# Reshaping a nanobody against an archaeal glutaredoxin

An arginine projects from a helix of this archaeal glutaredoxin, with a proline and a tyrosine on one side and a patch of valine and leucine on the other. Our binder is a nanobody designed to cover that surface.

Target sequence: MYNPVTAHDTAMAEIDLYDRPDCPYSKRVRRVLDVLSVDYEETIVPSDKDDRDELESLTGQRGVPVIIDDNHPNGLSGSGDIADYIKTNYE

Starting nanobody: QVQLVESGGGSVQAGGSLRLSCAASGNTDGVDAMGWFRQGPGKEREGVASILTRLDITYYTDSVKGRFTISQDNAKNTIYLQMNSLKPEDTAMYFCAGQIFLGPNVLDPSEYDYWGRGTQVTVSS

In silico complex, binder last:
């Protein structure tokens, strides 16, 4: 029997990161993910918060950094809280 | 606004041990890495050991691996350097340093933002 892909397996990273390159708190999260070798997909949000409708629709707020994963489908904010979460759950 | 105070330096014979301490105070929540650096006579300051404080991951320069151990006590905002099997080549002023946002090279002194005054370690043969 041939099953090339299950219905629940897609070629997607477990973590979606919403961030900006000019945000130092976003840099902290990226470095933590990189040091721990955790795969993620990065979405760079617009520099103007008023242009972040997609982020607000997903997470209920417009700030970065934010991660989305199975445990936080509506997002986890705060670079320190994100760093602690990643260490505990993906290390 | 982080202050770093080193202690535990002194003189020992080759083969001896010393334990350095670095107490941090101020806005320590923003410090992603801390480390020990040293500067011997006529030499540039070099990285010895560092620790990613949130992740508890340690790094060492090759010449101290197996002899030195960096550790932390988060309740006391303090890092330590246990130095065993000391050699005359380890003679240097030892500095504690802190890095606000984690950079790519945690043993590179140019990546560090806060520095202590240093504590002298002298190892005689």
């Amino acid at each position: 029997m041939y099953n090339p892909v299950t219905a629940h397996d897609t070629a997607m990273a477990e973590i979606d990161l919403y961030d900006r390159p000019d945000c130092p708190y976003s840099k902290r999260v990226r470095r933590v993910l990189d040091v721990l070798s955790v795969d993620y997909e990065e979405t760079i949000v617009p520099s103007d918060k008023d242009d972040r409708d997609e982020l607000e629709s997903l997470t209920g707020q417009r700030g970065v950094p934010v991660i989305i994963d199975d445990n936080h489908p509506n997002g986890l904010s705060g670079s320190g809280d994100i760093a602690d979460y990643i260490k505990t759950n993906y290390e | 606004q982080v202050q770093l105070v080193e202690s535990g330096g002194g003189s020992v014979q080759a083969g001896g041990s010393l334990r350095l301490s670095c107490a941090a105070s101020g806005n320590t929540d923003g410090v992603d890495a801390m480390g020990w650096f040293r500067q011997g006579p006529g030499k540039e300051r070099e990285g010895v050991a560092s620790i990613l404080t949130r992740l508890d991951i340690t790094y060492y320069t090759d010449s101290v691996k197996g002899r030195f151990t960096i550790s932390q006590d988060n309740a006391k905002n303090t890092i330590y350097l246990q130095m065993n099997s000391l050699k005359p080549e380890d003679t240097a002023m030892y500095f504690c340093a802190g890095q606000i946002f984690l950079g790519p090279n945690v043993l590179d002194p140019s990546e560090y933002d806060y520095w202590g005054r240093g504590t002298q370690v002298t190892v005689s043969s």

Every structure here is computed, and every change in binding comes from a model's assessment of the predicted interface, with nothing measured. Residues are numbered sequentially along each chain, without an antibody numbering scheme.

The arginine is the target's Arg28. At the start it forms a salt bridge with Asp32 in the binder's CDR1 loop. CDR2 (including positions 52 to 55) reaches the target's Val35, Leu36, Asp84 and Lys87, while CDR3 (including 99 to 110) lies along the stretch from Pro24 to Arg31. All substitutions are in the binder, and each variant is built on the running best and compared with it.

## Ile100→Phe and Phe101→Tyr

Problem: Ile100 grazes the target's Arg28, while Phe101 rests against Pro24, Tyr25 and Arg28. With both substitutions, does the binder hold on any differently?

Solution: Yes, it is predicted to lose much of its hold. No reliable pose emerges, so there are no contacts to explain why. The starting design remains the running best.

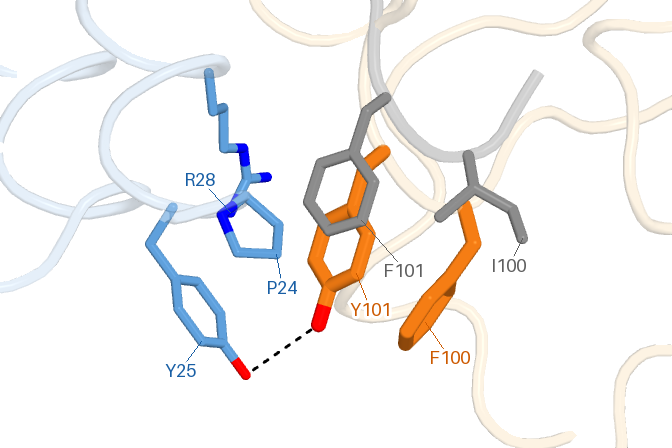
Ile100→Phe and Phe101→Tyr near Pro24, Tyr25 and Arg28, with old side chains in gray, new ones in orange and target residues in blue. Throughout, dashed lines are the polar contacts of just the one model drawn; only those that persist from model to model count as bonds in the text.

## Ile100→Phe and Leu102→Phe

Problem: Ile100 skims the target's Arg28, and Leu102 leans on Arg31. How would you characterise binding with phenylalanine at both?

Solution: Predicted binding improves, and this becomes the running best. Phe102 covers the target's Arg31 and Val35 and hydrogen-bonds to Arg31 through its backbone. Phe100 finds no steady partner, and the backbone bonds from Gly30 and Gly103 drop out. The broader ring at 102 plausibly buries more nonpolar surface, though the pair shares the credit.

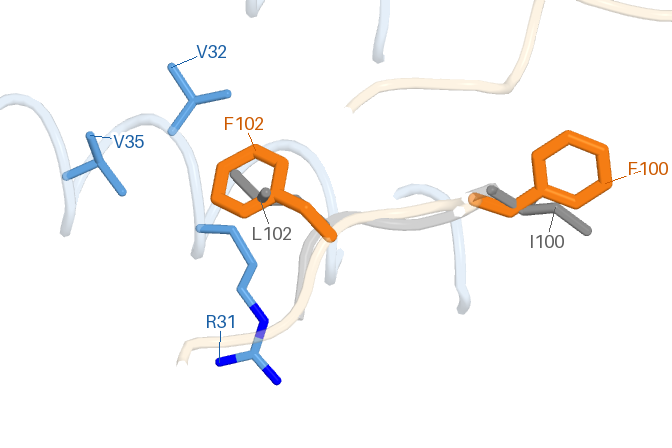
Ile100→Phe and Leu102→Phe, with the target's Arg31, Val32 and Val35.

## Leu55→Ile

Problem: Leu55 nestles among the target's Val32, Val35, Leu36 and Lys87, with a backbone hydrogen bond to Lys87. Is the isoleucine variant worth synthesizing for tighter binding?

Solution: No, it is predicted to bind worse. Ile55 loses the Val32 contact and the bond to Lys87. Isoleucine branches closer to the backbone, which may suit this patch less well.

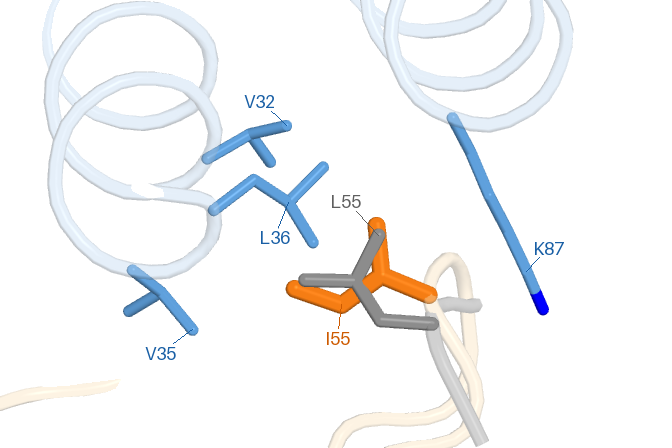
Leu55→Ile beside the target's Val32, Val35, Leu36 and Lys87.

## Val31→Ile and Phe101→Tyr

Problem: The binder's Val31 has no steady partner, and Phe101 sits against the target's Pro24, Tyr25 and Arg28. Does swapping both change the hold?

Solution: Yes, the modelled hold weakens. Ile31 stays clear of the target, and Tyr101 keeps Pro24 and Arg28 but leaves Tyr25. Either substitution could be responsible.

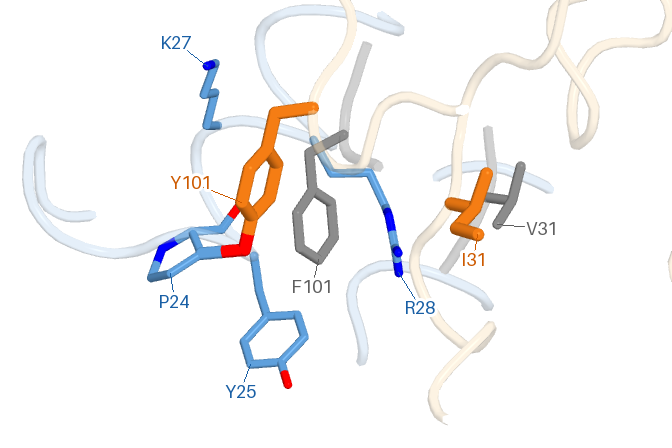
Val31→Ile and Phe101→Tyr, with the target's Pro24, Tyr25, Lys27 and Arg28.

## Leu52→Phe and Ser110→Lys

Problem: Leu52 touches the target's Val35, while Ser110 makes no lasting contact. What is the binding outcome of this pair?

Solution: Predicted binding is badly impaired, with no dependable pose. Lysine adds positive charge to a binder facing a basic site, but the cause remains unresolved.

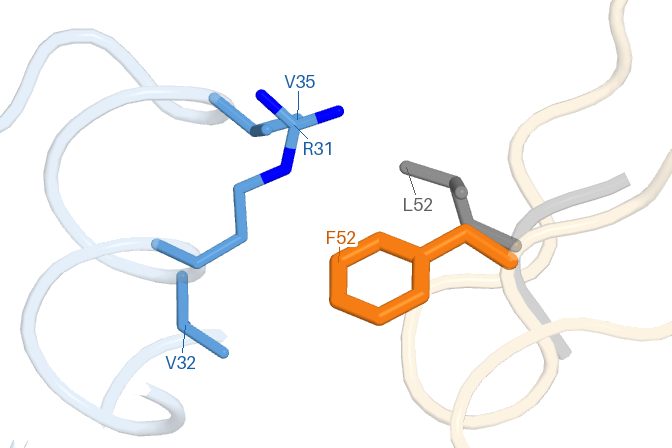
Leu52→Phe near the target's Arg31, Val32 and Val35.

## Gln99→Asn

Problem: Gln99, at the base of CDR3, has no steady contact with the target. Is a variant one methylene shorter worth making?

Solution: Yes, it is predicted to bind far better and becomes the running best. Asn99 makes no steady contact either, but Phe100 now meets the target's Pro24, Asp32 settles against Arg28 and Arg54 reaches Ala83, while Phe101 leaves Tyr25. The shorter amide probably helps indirectly, by changing how the loops sit.

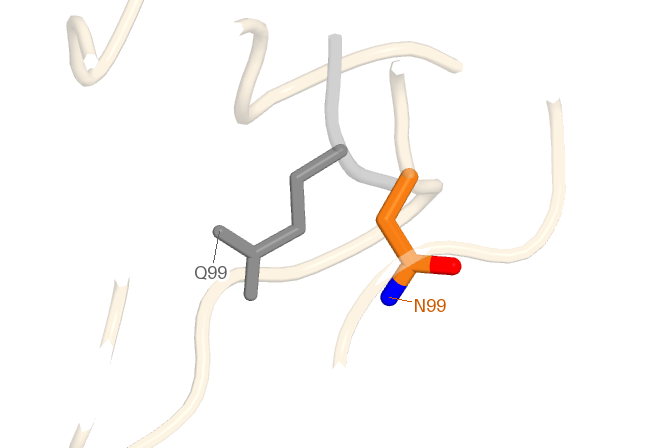
Gln99→Asn, with no target residue close enough to be drawn.

## Val31→Ile

Problem: The binder's Val31 now brushes the target's Arg28. Does isoleucine alone alter the grip?

Solution: Yes, the predicted grip loosens. Ile31 is just as marginal a contact, but Leu55 loses the target's Leu36 and Phe101 loses Pro24. The extra bulk may nudge neighbouring loops out of place.

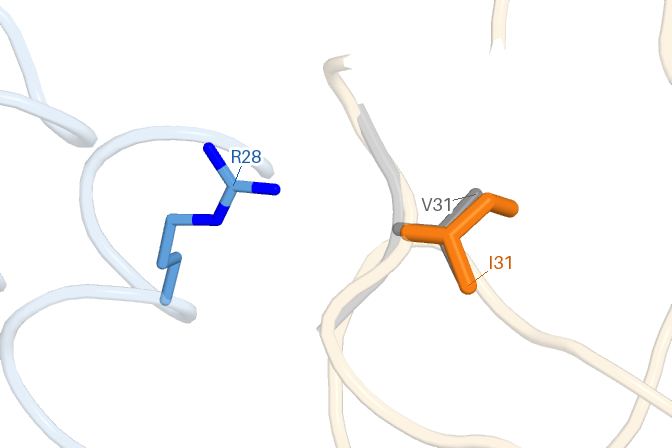
Val31→Ile beside the target's Arg28.

## Phe101→Glu

Problem: Phe101 lies against the target's Pro24, Lys27 and Arg28. How does binding respond to glutamate here?

Solution: Predicted binding falls steeply, and the model finds no convincing pose. An acid looks like a natural partner for lysine and arginine, but their long hydrocarbon stems and the adjacent proline seem better served by a ring.

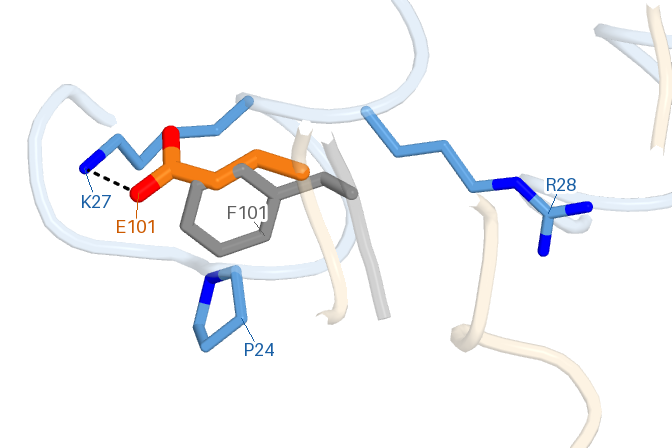
Phe101→Glu beside the target's Pro24, Lys27 and Arg28.

## Val31→Leu and Phe101→Tyr

Problem: The binder's Val31 grazes the target's Arg28, and Phe101 covers Pro24, Lys27 and Arg28. Is this pair worth synthesizing?

Solution: Yes, likely so: predicted binding improves, making it the running best. Both new residues keep the old contacts, and Gly30 regains its backbone hydrogen bond to the target's Arg28. Leucine may let CDR1 settle better, but its effect cannot be separated from tyrosine's.

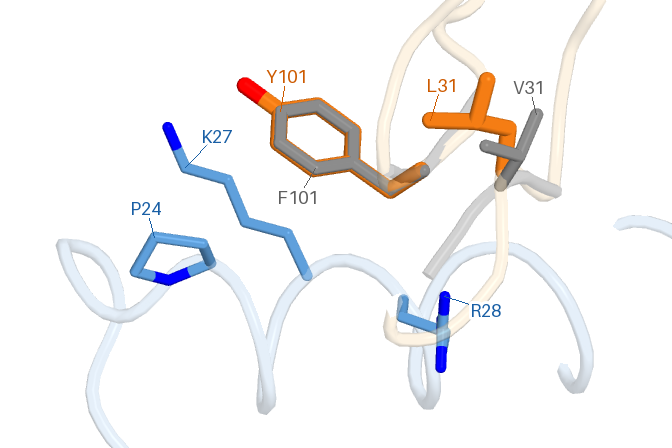
Val31→Leu and Phe101→Tyr, with the target's Pro24, Lys27 and Arg28.

## Asp32→Trp and Leu55→Phe

Problem: Asp32 lies against the target's Arg28 in a salt bridge, and Leu55 contacts Val35, Leu36 and Lys87. Do aromatics at both change the hold?

Solution: Yes, the predicted hold is far weaker, with no trustworthy pose. Removing the charge pair and crowding the hydrophobic patch could each contribute.

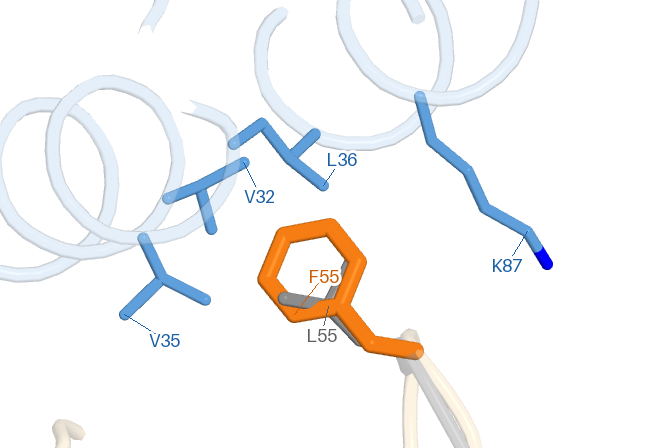
Leu55→Phe, laid onto the earlier design's pose, with the target's Val32, Val35, Leu36 and Lys87.

## Tyr101→Ser and Phe102→Leu

Problem: Tyr101 covers the target's Pro24, Lys27 and Arg28, and Phe102 covers Arg31, Val32 and Val35. How would you characterise binding with smaller residues at both?

Solution: It is severely impaired in the prediction, which yields no reliable pose. Losing both rings probably strips away much of CDR3's packing against the helix.

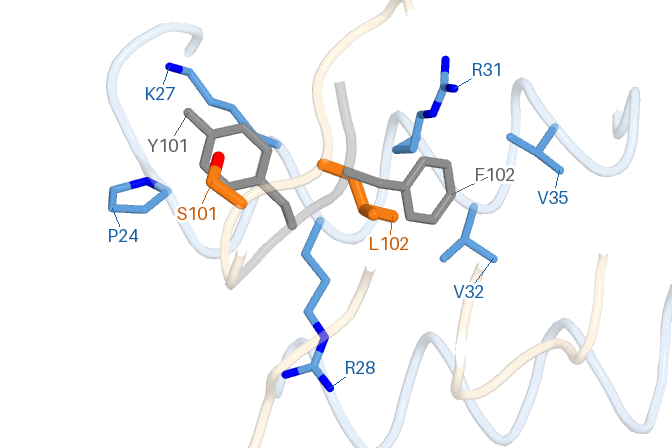
Tyr101→Ser and Phe102→Leu along the target's Pro24, Lys27, Arg28, Arg31, Val32 and Val35.

## Arg54→Ser

Problem: Arg54 sits near the like charge of the target's Arg28. It also forms a salt bridge with Asp84, touches Ala83, and hydrogen-bonds to Gly80's backbone and, through its own backbone, to Lys87. Is serine worth trying?

Solution: No, it is expected to bind far worse, and no credible pose appears. Serine removes any repulsion but is presumably too short to replace arginine's side-chain contacts.

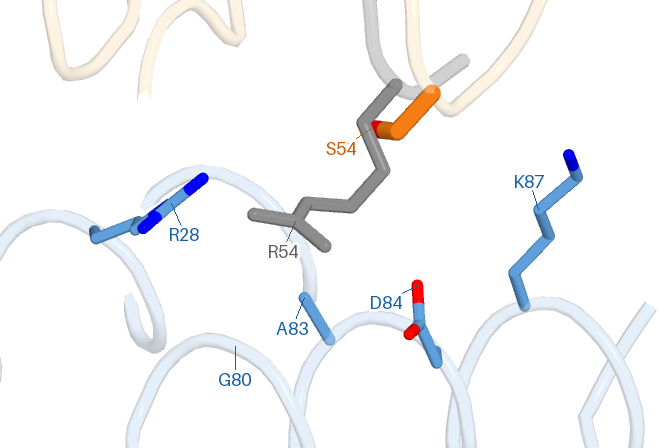
Arg54→Ser, with the target's Arg28, Gly80, Ala83, Asp84 and Lys87.

## Arg54→Tyr

Problem: Arg54 reaches the target's Gly80, Ala83 and Asp84. Does tyrosine, another large polar residue, hold on differently?

Solution: Yes, the modelled hold drops sharply, again without a dependable pose. Size alone seems insufficient, perhaps because tyrosine offers Asp84 no positive charge.

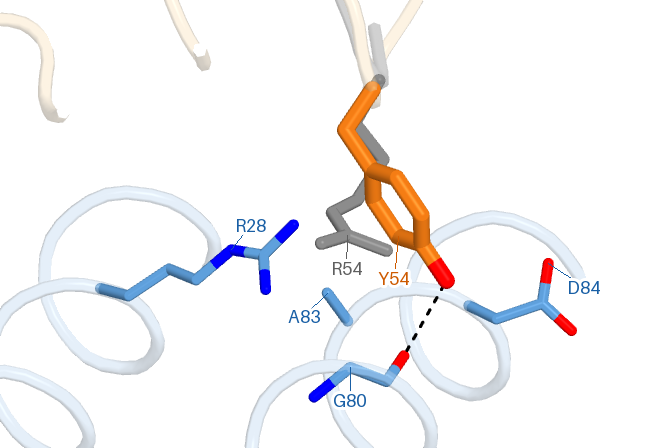
Arg54→Tyr, with the target's Arg28, Gly80, Ala83 and Asp84.

## Arg54→Lys and Leu55→Val

Problem: Arg54 pairs with the target's Asp84, and Leu55 rests on Val35, Leu36 and Lys87. What do these conservative substitutions do to binding?

Solution: Predicted binding is heavily impaired, and the pose is uncertain. Lysine keeps the charge without arginine's flat hydrogen-bonding group, while valine shortens the hydrophobic reach. Either could matter.

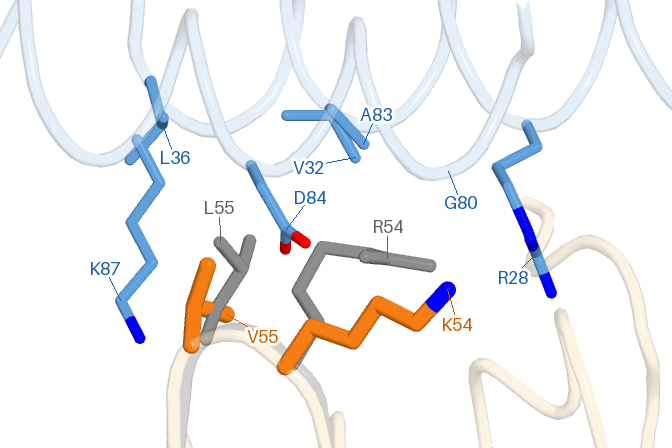
Arg54→Lys and Leu55→Val, laid onto the earlier design's pose, with the target's Val32, Leu36, Gly80, Asp84 and Lys87.

## Phe100→Ile and Phe102→Leu

Problem: Phe100 now contacts the target's Pro24, Tyr25 and Arg28, with a backbone bond to Arg28. Phe102 spans Arg31, Val32 and Val35. Is restoring both starting residues worthwhile?

Solution: No, predicted binding is far worse, with no convincing pose. The smaller aliphatic side chains probably cover too little of this surface.

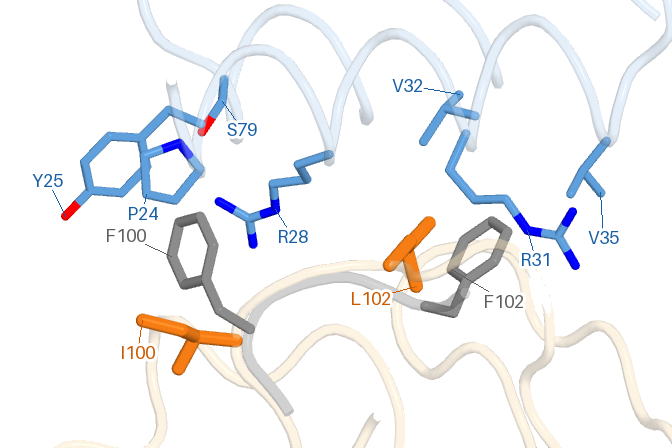
Phe100→Ile and Phe102→Leu, with the target's Pro24, Tyr25, Arg28, Arg31, Val32 and Val35.

## Tyr101→Asp

Problem: Tyr101 lies across the target's Pro24, Lys27 and Arg28. Does aspartate change the hold?

Solution: Yes, it is predicted to be much weaker. Asp101 forms a salt bridge with the target's Lys27 but gives up the ring's packing. As with glutamate, charge appears to be a poor trade for surface coverage.

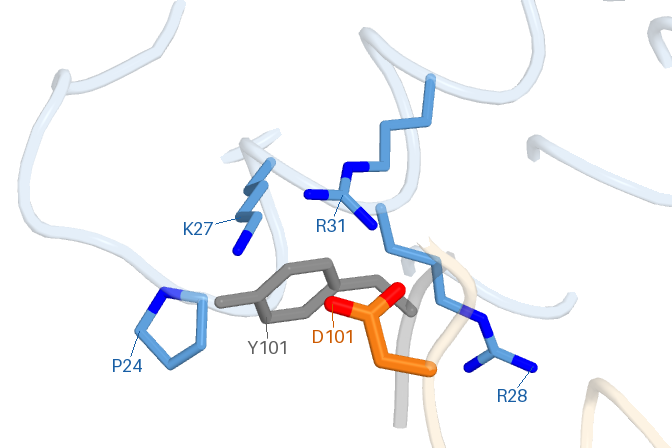
Tyr101→Asp near the target's Pro24, Lys27, Arg28 and Arg31.

## Asp32→Trp and Tyr101→Asp

Problem: Asp32 pairs with the target's Arg28, and Tyr101 covers Pro24, Lys27 and Arg28. How does binding fare with a ring at 32 and an acid at 101?

Solution: Predicted binding is impaired, though less than with Tyr101→Asp alone. Asp101 takes over the salt bridge to the target's Arg28, and Trp32 spreads across Arg28, Gly80 and Ala83. CDR2 gains packing, but Asp29 and Gly30 lose their backbone bonds to Arg28. Tryptophan seems to compensate only in part.

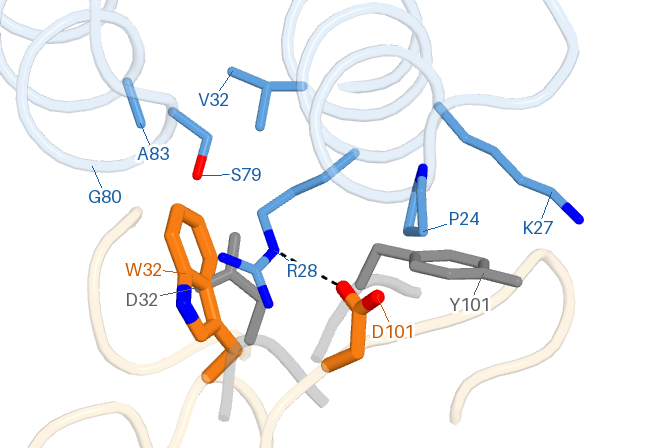
Asp32→Trp and Tyr101→Asp, with the target's Pro24, Lys27, Arg28, Gly80 and Ala83.

## Phe100→Ile and Tyr101→Phe

Problem: Phe100 touches the target's Pro24, Tyr25 and Arg28, and Tyr101 touches Pro24, Lys27 and Arg28. Is this double reversion worth making?

Solution: No, it is expected to bind worse. Phe101 keeps tyrosine's contacts. Ile100 retains the target's Tyr25 and the backbone bond to Arg28, but no longer packs against Pro24 or Arg28. That loss is the likelier cause, despite new contacts from Asp29 to Tyr25.

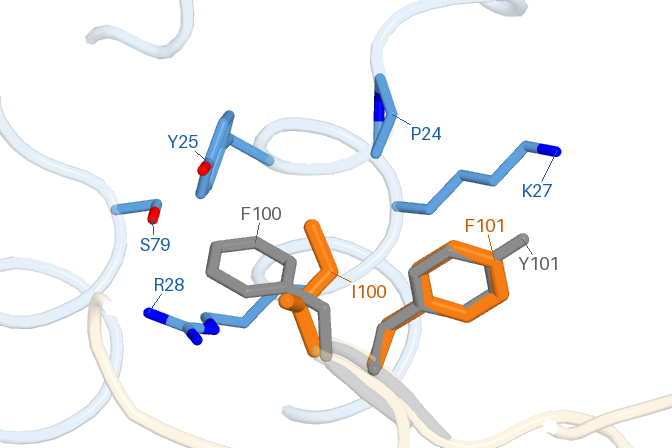
Phe100→Ile and Tyr101→Phe, with the target's Pro24, Tyr25, Lys27 and Arg28.

## Leu52→Phe

Problem: Leu52 now only brushes the target's Val35. Does phenylalanine alone change the hold?

Solution: Not really; predicted binding is about the same, and the running best stays. Phe52 gains the target's Arg31, Val32 and Val35, exactly the packing that Phe102 loses. One ring apparently displaces the other.

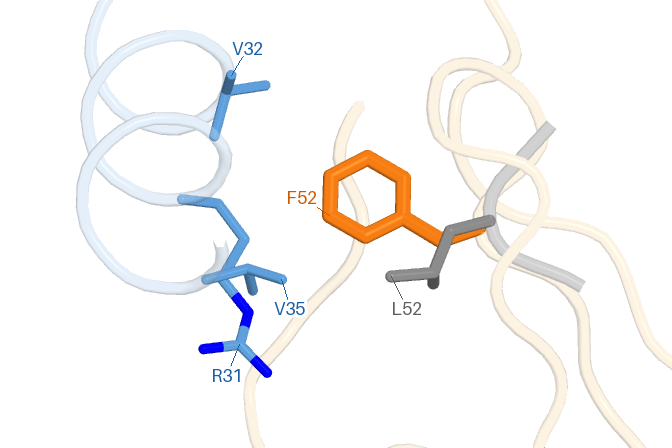
Leu52→Phe beside the target's Arg31, Val32 and Val35.

## What this target wants from a binder

The best design overall carries Val31→Leu, Gln99→Asn, Ile100→Phe, Phe101→Tyr and Leu102→Phe. It is predicted to bind far better than the start, with a confidently modelled interface.

Final nanobody: QVQLVESGGGSVQAGGSLRLSCAASGNTDGLDAMGWFRQGPGKEREGVASILTRLDITYYTDSVKGRFTISQDNAKNTIYLQMNSLKPEDTAMYFCAGNFYFGPNVLDPSEYDYWGRGTQVTVSS

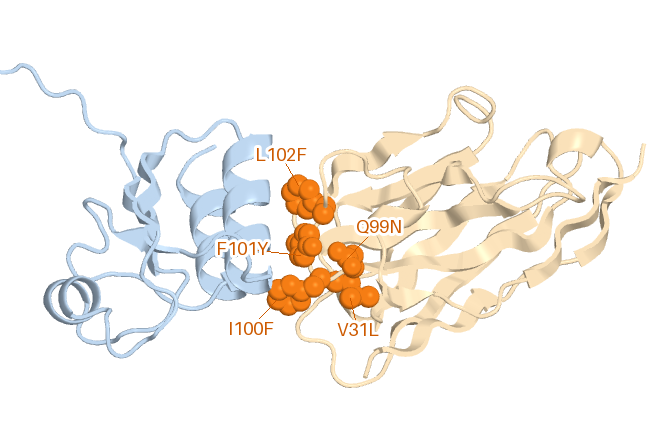
The final complex, with the target in pale blue, the binder in pale orange and side chains that differ from the start as orange spheres.

The predictions favor aromatic rings at binder positions 100 to 102, covering the target from Pro24 to Val35, including the stems of its basic residues. Tyrosine at 101 depends on context, appearing in both stronger and weaker variants. The target's Arg28 is held by a salt bridge from Asp32 and backbone bonds from Asp29, Gly30 and Phe100.

In CDR2, they favor arginine at 54, facing the target's Asp84 and Gly80, and leucine at 55, against Val35 and Leu36. Residues with little direct contact matter too: asparagine is strongly preferred to glutamine at 99, and leucine at 31 is favored together with Tyr101.

They argue against acids at 101, isoleucine at 31 or 55, and shrinking the CDR3 rings. A ring at 52 brings no predicted gain, apparently because Phe102 already covers that patch.